Student: The site on this target, a DUF3830 domain-containing protein, mixes greasy side chains with acidic ones and stretches of loop backbone. How can a nanobody cover the nonpolar parts without leaving polar groups short of partners?

The target sequence: MTRFITVKEEKSALTARFQLLDKEAPRHAEMLWRIAQQGGDHGAIHAMWTGPEISCPVVGDSLPQGAVLDLPPENATSFPDMGEIATVFAPKGTWKGAPDADFFDIGIFYGPGGRMLMPMGWIMGSVCARVVPEDLAALREGCGAIRRNGSCRLTFEATSRN

The starting nanobody: EVQLVESGGGLVQPGGSLTLSCAASGSTSDIFNMAWYRQAPGKKRELVAEINDGGRTYYMDSVKGRFTISRDNAKNSVYLQMNSLRAEDTAVYYCAAGSRKSYLRGPYHWGQGTLVTVSS

Predicted structure:
């Protein structure tokens, strides 16, 4: 079974399918899958420091009920490639100034030169999904429009294929 | 609780080659990535190459095609093969490692550094 999520944003008309990397990043891929199955939309911003990234944090009670919250780094890198989703799980209290809750940041990298260098230093994201090659152009165009707006609301649709 | 020891630095002529080694000891079971950084006099320390526990690599642009990072998980060691060396590669090279216990943005564990001098 191959699992996919479709990332959508209404204002930009973004629609792009990502294949979950279930072998490489099983726990991060499962969390992303469950967030997509949960439905609803999520606030996101164009990143300020990491380059061509749309950052979509899912915080506290917005995380799926009963989710496994032991999310070690999986297939992790400080340098996500274009077309990758790199996720970061941060338990409550990991960073000063962060939300007082567990959170799962969904980082969508849509261009070259992604670098997970934050003001507090280098971090790593777990690469758990990759854009279907046919959708890369739509991803770049849609995320470029989101960059002009600065922020957006993302939805995620879960699908599978035998 | 993790100690990193670099070796292999030295003086080499431009166009030459050098292999750096770094051995990790102590609480090594949680190491998920290893990296080489360098610092030239008067400059900030910069990431040269990184390798994760699954073999995914990254290289800074100026070393691509000349440097190769590799690791031996059984020996808890990381290597940097440096070919076609240039004067601009002169720096102290530091081994670094990240672990699960350091949080996603914990300080890397650092070695003491090994000096590479590229000079005719």
């Amino acid at each position: 079974m191959t699992r996919f999520i479709t990332v959508k944003e209404e204002k930009s008309a973004l629609t792009a399918r990502f294949q979950l990397l279930d072998k490489e990043a099983p726990r991060h891929a499962e969390m992303l899958w469950r967030i997509a199955q949960q439905g609803g939309d999520h606030g996101a911003i164009h990143a300020m420091w990491t380059g061509p990234e749309i950052s979509c944090p899912v915080v506290g009670d917005s995380l799926p009920q009963g989710a496994v919250l032991d999310l070690p780094p999986e297939n992790a890198t400080s340098f996500p490639d274009m077309g990758e989703i790199a996720t970061v799980f941060a338990p409550k209290g990991t960073w000063k100034g962060a939300p007082d809750a567990d959170f799962f940041d969904i980082g969508i990298f849509y261009g070259p030169g992604g670098r997970m260098l934050m003001p507090m230093g280098w971090i790593m994201g777990s690469v758990c999904a990759r854009v279907v090659p046919e959708d890369l152009a739509a991803l770049r165009e849609g995320c470029g429009a989101i960059r002009r707006n600065g922020s957006c609301r993302l939805t995620f649709e879960a699908t599978s294929r035998n | 609780e993790v100690q990193l020891v670099e070796s292999g630095g030295g003086l080499v002529q431009p166009g030459g080659s050098l292999t750096l080694s770094c051995a990790a000891s102590g609480s090594t079971s949680d190491i998920f990535n290893m990296a080489w950084y360098r610092q030239a006099p008067g400059k900030k320390r910069e990431l040269v190459a990184e390798i994760n526990d699954g073999g995914r690599t990254y290289y800074m642009d100026s070393v691509k095609g000349r440097f190769t990072i590799s690791r031996d998980n059984a020996k808890n060691s990381v290597y940097l093969q440096m070919n076609s060396l240039r004067a601009e590669d002169t720096a102290v090279y530091y081994c670094a490692a990240g672990s699960r216990k350091s949080y996603l943005r914990g300080p890397y564990h650092w070695g003491q550094g090994t000096l590479v001098t590229v000079s005719s």

Tutor: We can compare variants step by step, each against the best design so far, called the reference. All structures and changes in binding here are predictions, not measurements. Numbering runs sequentially along each chain rather than following an antibody scheme.

Student: Sort N33->I, in the binder's CDR1, into one of three bins: stronger binder, weaker binder, or no change.

Tutor: Stronger binder, by a large predicted margin, so it becomes the reference. Asparagine rests against target M124, while isoleucine only grazes M124 and A76, which hardly explains the gain. Elsewhere, binder N52 and D53 gain hydrogen bonds to the target's N75 backbone, and binder Y103 meets target V88, so isoleucine may help the surrounding loops settle.

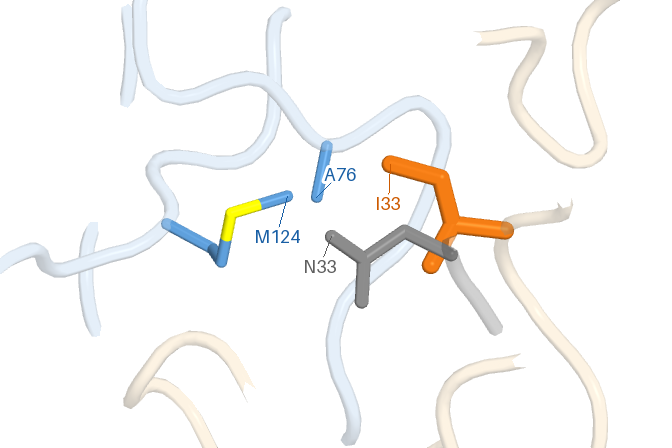
N33->I beside target A76 and M124, with the old side chain gray, the new one orange and target residues blue. Throughout, dashed lines are the polar contacts of just the one model drawn; a bond that most other predictions lack is treated as absent in the text.

Student: Give me a call on G98->L in CDR3: keep, cut, or indifferent?

Tutor: Indifferent; predicted binding is about flat. Glycine has no steady contact, and leucine reaches target M124, but that brings no clear benefit. The reference stays.

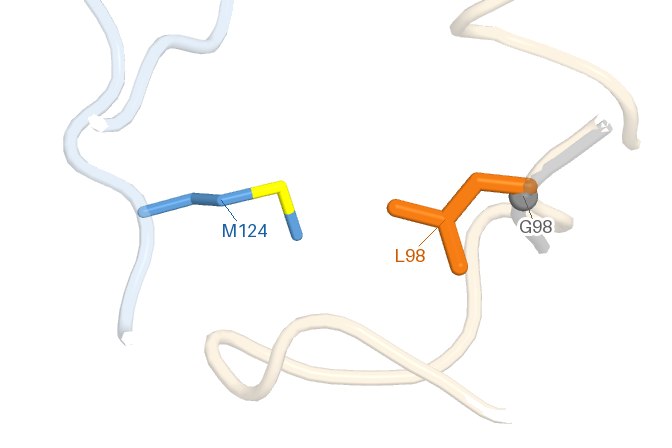
G98->L beside target M124.

Student: Is binding gained or reduced with R56->S in CDR2?

Tutor: Greatly reduced, in the prediction. Arginine forms salt bridges with target D81 and E84, hydrogen-bonds to the F79 backbone and lies against T77 and V127, although the target's positive R130 is close. With serine, the binder has no reliable placement. A short, neutral side chain presumably cannot serve that acidic pair.

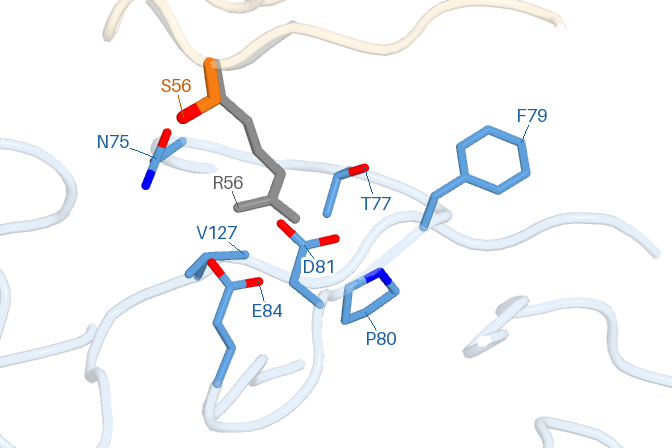
R56->S laid onto the reference pose, near target F79, D81 and E84.

Student: Which bin for R56->L: stronger, weaker, or no change?

Tutor: Much weaker, as modelled, and again the binder's position is uncertain. Leucine offers more nonpolar bulk than serine, but it cannot replace arginine's salt bridges or hydrogen bond. R56 stays.

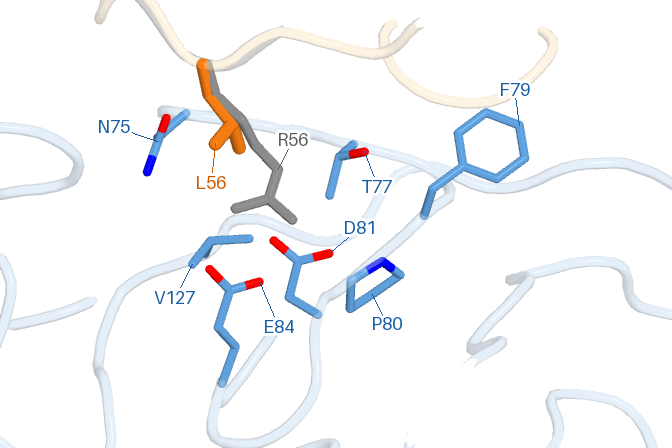
R56->L laid onto the reference pose, near target T77, D81, E84 and V127.

Student: Keep, cut, or indifferent on F32->Y in CDR1?

Tutor: Indifferent; computed binding hardly moves, and the reference holds. Either ring sits against target P73, A76 and M124, so the hydroxyl seems to add little here.

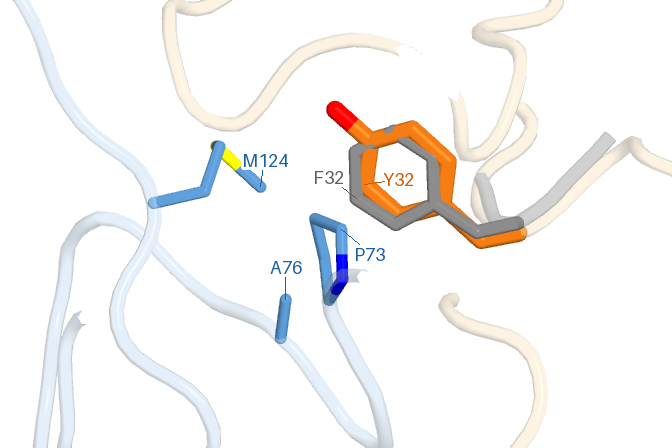
F32->Y beside target P73, A76 and M124.

Student: Is binding gained or reduced when F32->Y and G98->L come together with R105->F in CDR3?

Tutor: Gained, the prediction says, and all three enter the reference. Binder R105 hydrogen-bonds to target S78 and leans on W122 and M124. In a shifted pose, phenylalanine nestles among target W95, M118, M120, G121 and I123, preserving the backbone hydrogen bond to W122. Binder Y32 and L98 both touch target M124, while the bonds to the target's N75 backbone disappear.

An aromatic ring plausibly suits that greasy patch better than a charge does. The other two mutations are neutral alone, but R105->F is never tested alone, so the credit belongs to the combination.

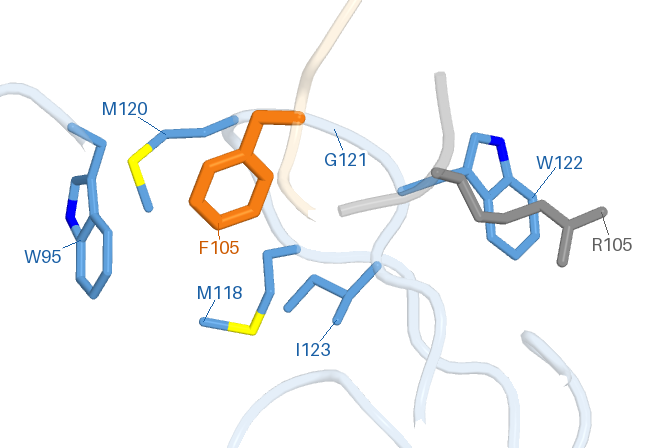
R105->F among target W95, M118, M120 and W122, with the old binder laid onto the new pose.

Student: Stronger, weaker, or no change for Y58->E in CDR2?

Tutor: Far weaker by prediction, so Y58 stays. Both side chains contact target F79, but glutamate brings a negative charge near target D81. Repulsion and the loss of ring-to-ring packing probably both contribute.

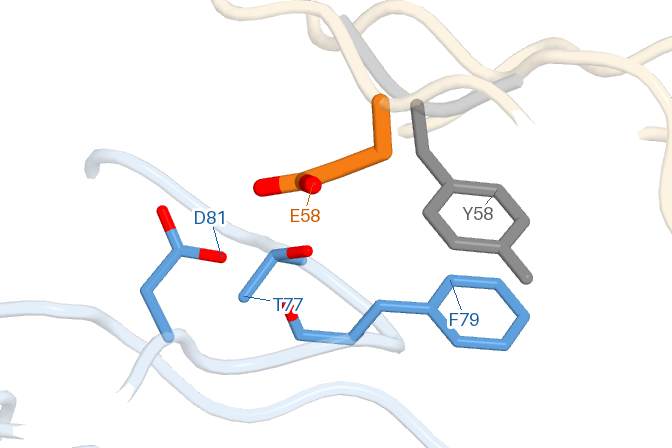
Y58->E near target T77, F79 and D81.

Student: What's your call on Y108->H in CDR3?

Tutor: Keep; predicted binding improves, making this the reference. Tyrosine lies against target W122, whereas histidine has no lasting contact, so the local picture doesn't explain it. The benefit may be indirect: binder Y32 gains hydrogen bonds to the target backbone at N75 and A76, though binder R100 loses a salt bridge with target D70.

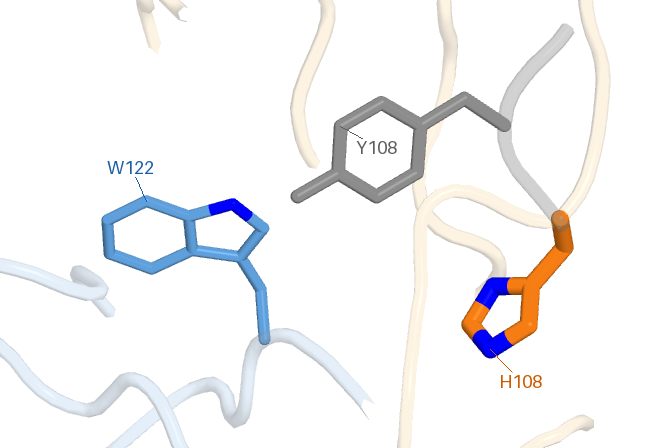
Y108->H near target W122.

Student: Does Y103->I in CDR3 gain or reduce binding?

Tutor: It reduces predicted binding, so Y103 stays. Tyrosine covers target F89 and P91. Isoleucine meets P73 and M124 instead, and neighbouring binder L104 loses touch with target A90. Being hydrophobic seems insufficient here; the ring's reach and shape may matter.

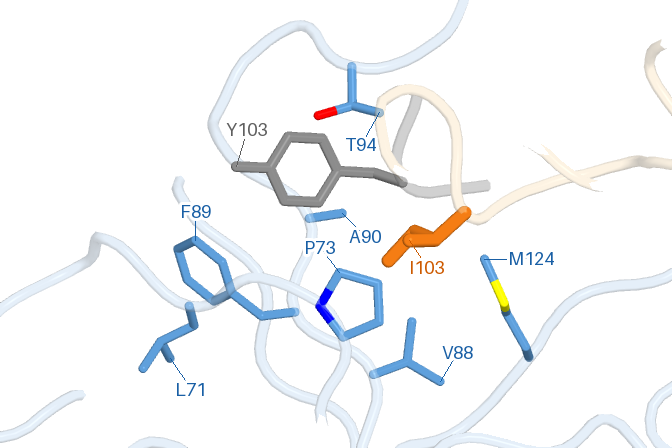
Y103->I near target P73, F89, A90 and M124.

Student: Where do you sort R56->I?

Tutor: Under weaker binder, with a large computed loss, so it is dropped. Isoleucine holds no steady contact, and the salt bridges to target D81 and E84 vanish. The pose shifts and new pairings appear, including binder E50 with target R27, but they apparently fail to compensate.

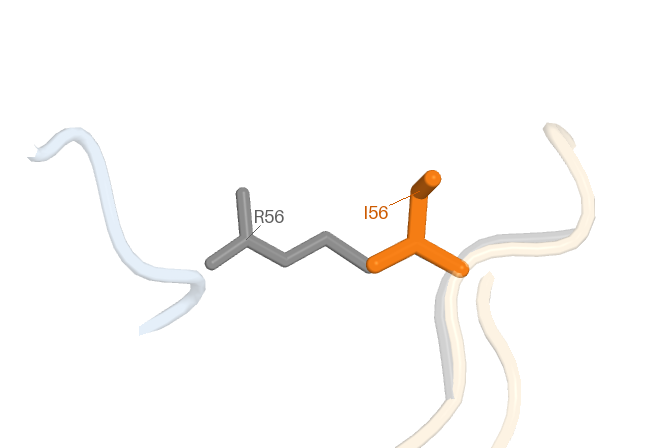
R56->I with the old binder laid onto the new pose and no target residue close enough to draw.

Student: Would you keep or cut L98->F, or are you indifferent?

Tutor: Indifferent; expected binding is about level, so L98 remains. Phenylalanine adds target W122 to the existing M124 contact. However, binder L104 loses target I123, and binder F105 loses both target W95 and its backbone bond to W122. The gains and losses may cancel.

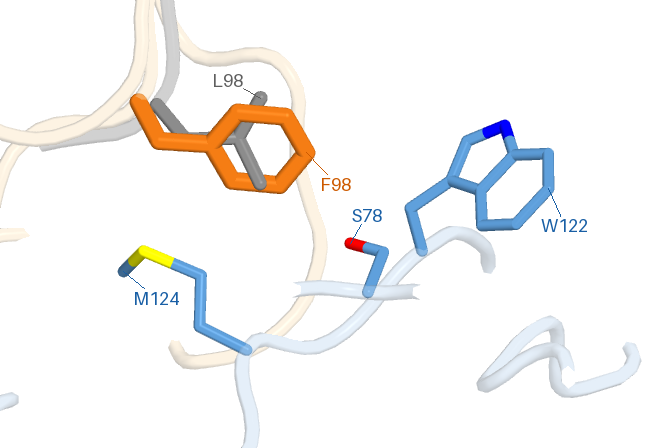
L98->F near target S78, W122 and M124.

Student: Gained or reduced with L98->Y?

Tutor: Neither; modelled binding is essentially unchanged, and the reference stands. Tyrosine also spans target W122 and M124, while binder Y32 loses its hydrogen bonds to the target backbone. Again, a ring here seems to trade one contact for another.

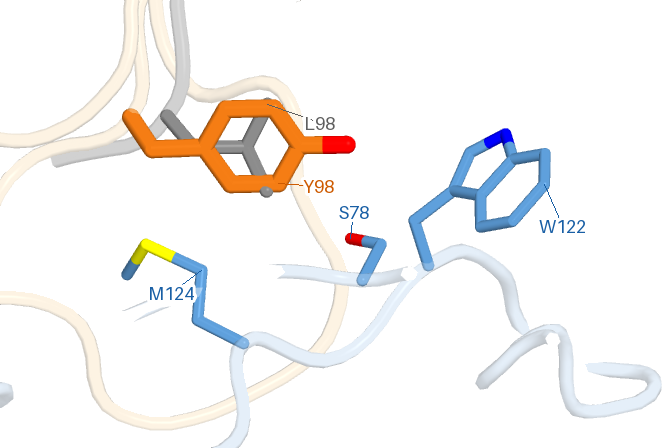
L98->Y near target S78, W122 and M124.

Student: Which bin takes Y32->N, R56->L and F105->D together?

Tutor: Weaker binder, by a wide predicted margin, so none carries forward. No dependable pose emerges. The mutations remove two packing rings and the salt-bridging arginine, and put a charge where the reference faces a greasy patch. R56->L is very damaging alone in an earlier step, so the others' share is unknown.

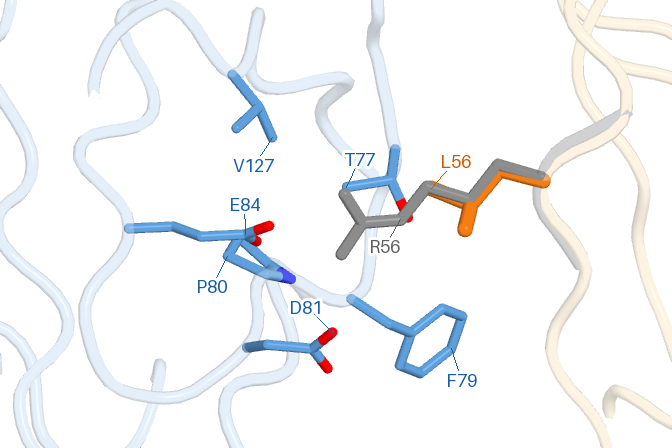
R56->L from this combination, laid onto the reference pose near target F79, D81 and E84.

Student: Give me a call on R56->N with R100->Q and Y103->V.

Tutor: Cut; predicted binding worsens sharply. In the reference, binder R56 holds the acidic pair, binder R100 touches target P73, and binder Y103 covers target F89 and P91. The variant cannot be placed with confidence, and this step cannot divide the blame.

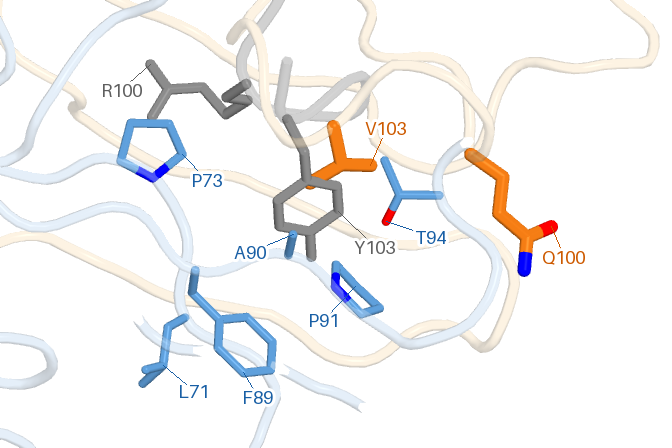
Y103->V and R100->Q near target P73, F89 and P91.

Student: Is binding gained or reduced with R56->W?

Tutor: Heavily reduced, as computed, so the reference holds. The binder adopts a different pose, with tryptophan against target N149, S151, C152 and R153 and hydrogen-bonded to the S151 backbone. Bulk and fresh contacts apparently don't make up for leaving the acidic pair.

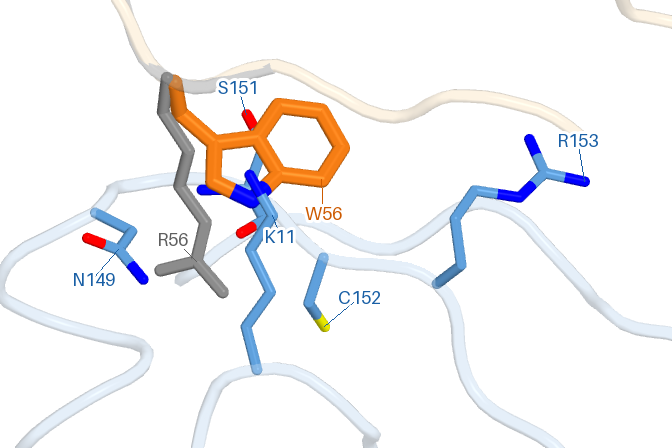
R56->W near target N149, S151, C152 and R153, with the old binder laid onto the new pose.

Student: Sort R56->N on its own: stronger, weaker, or no change?

Tutor: Far weaker in the prediction, and it is dropped. The pose changes, and asparagine merely brushes target V68. It can form hydrogen bonds but lacks arginine's length and charge, which suggests polarity alone is not enough.

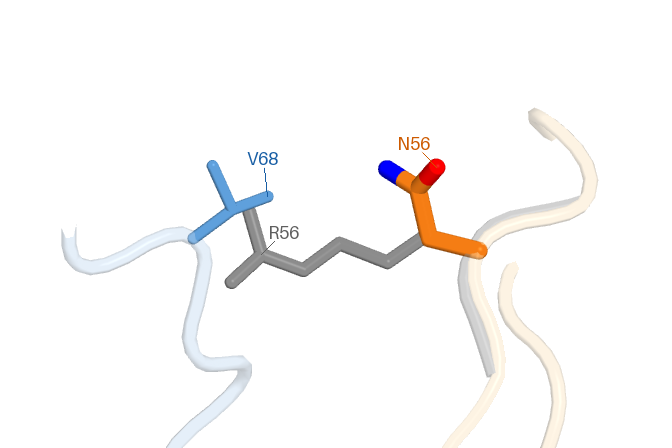
R56->N near target V68, with the old binder laid onto the new pose.

Student: Keep, cut, or indifferent for E50->M and N52->S in CDR2, plus L104->V in CDR3?

Tutor: Cut; modelled binding falls steeply, with no trustworthy pose. In the reference, binder E50 and N52 hydrogen-bond to the target backbone at S78 and A76 respectively, and binder L104 fits against target A90, T94, W95 and I123. Methionine lacks the carboxylate, and serine and valine may be too short, but their effects aren't separated.

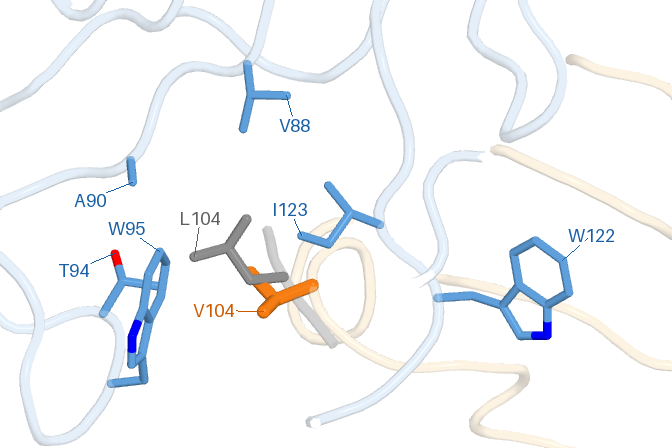
L104->V near target A90, T94, W95 and I123.

Student: Gained or reduced with N52->T, Y58->N and F105->K?

Tutor: Greatly reduced by prediction, so the reference stays, and again no convincing pose appears. Threonine may miss the bond to target A76, asparagine gives up the ring against target F79, and lysine brings charge to the position facing the target's methionines. Any of these could contribute.

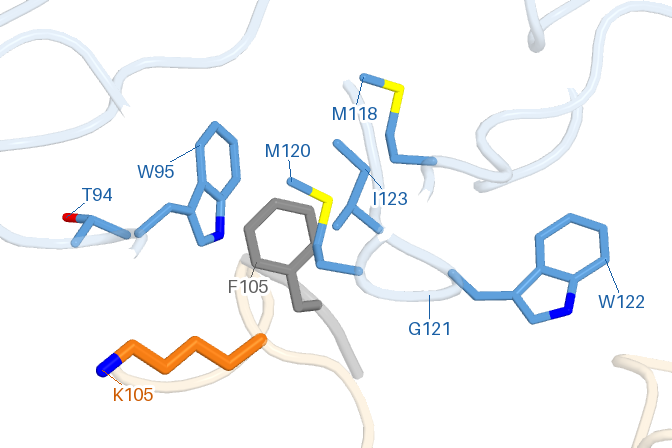
F105->K near target W95, M118, M120 and I123.

Student: Which design ranks highest overall?

Tutor: The one carrying F32->Y, N33->I, G98->L, R105->F and Y108->H. It is predicted to bind far better than the start, with a confidently modelled interface.

Its sequence: EVQLVESGGGLVQPGGSLTLSCAASGSTSDIYIMAWYRQAPGKKRELVAEINDGGRTYYMDSVKGRFTISRDNAKNSVYLQMNSLRAEDTAVYYCAALSRKSYLFGPHHWGQGTLVTVSS

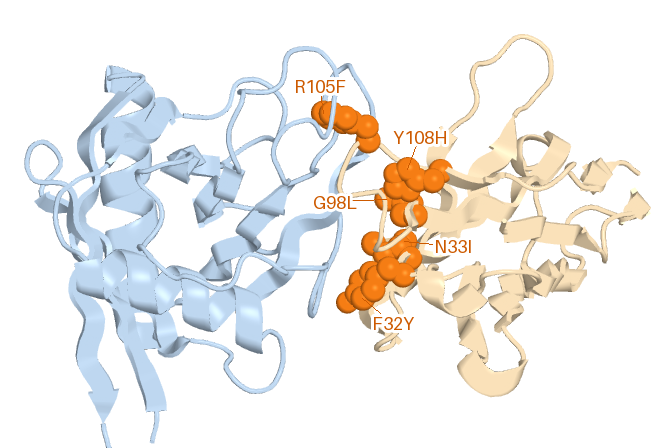
The whole final complex, with the target pale blue, the binder pale orange and side chains that differ from the start as orange spheres.

Student: So what does this target want from a binder?

Tutor: The predictions most clearly favor arginine at binder position 56, reaching target D81 and E84. Nearby, they favor an aromatic ring at 58 against target F79, and nonpolar isoleucine over asparagine at 33. Binder Y32, E50 and N52 supply hydrogen bonds to the target's loop backbone, though the worth of each bond is unsettled.

In CDR3, the favored design has a ring at 103 over target F89 and P91, with leucine at 104 and phenylalanine at 105 on the greasy patch around target W95 and I123. The evidence for those last two comes only from combinations. Histidine is preferred to tyrosine at 108, while 98 tolerates several sizes.

The predictions argue against replacing binder R56, placing an acid at 58 or swapping the ring at 103 for a short branched side chain, and, less certainly, against putting a charge at 105.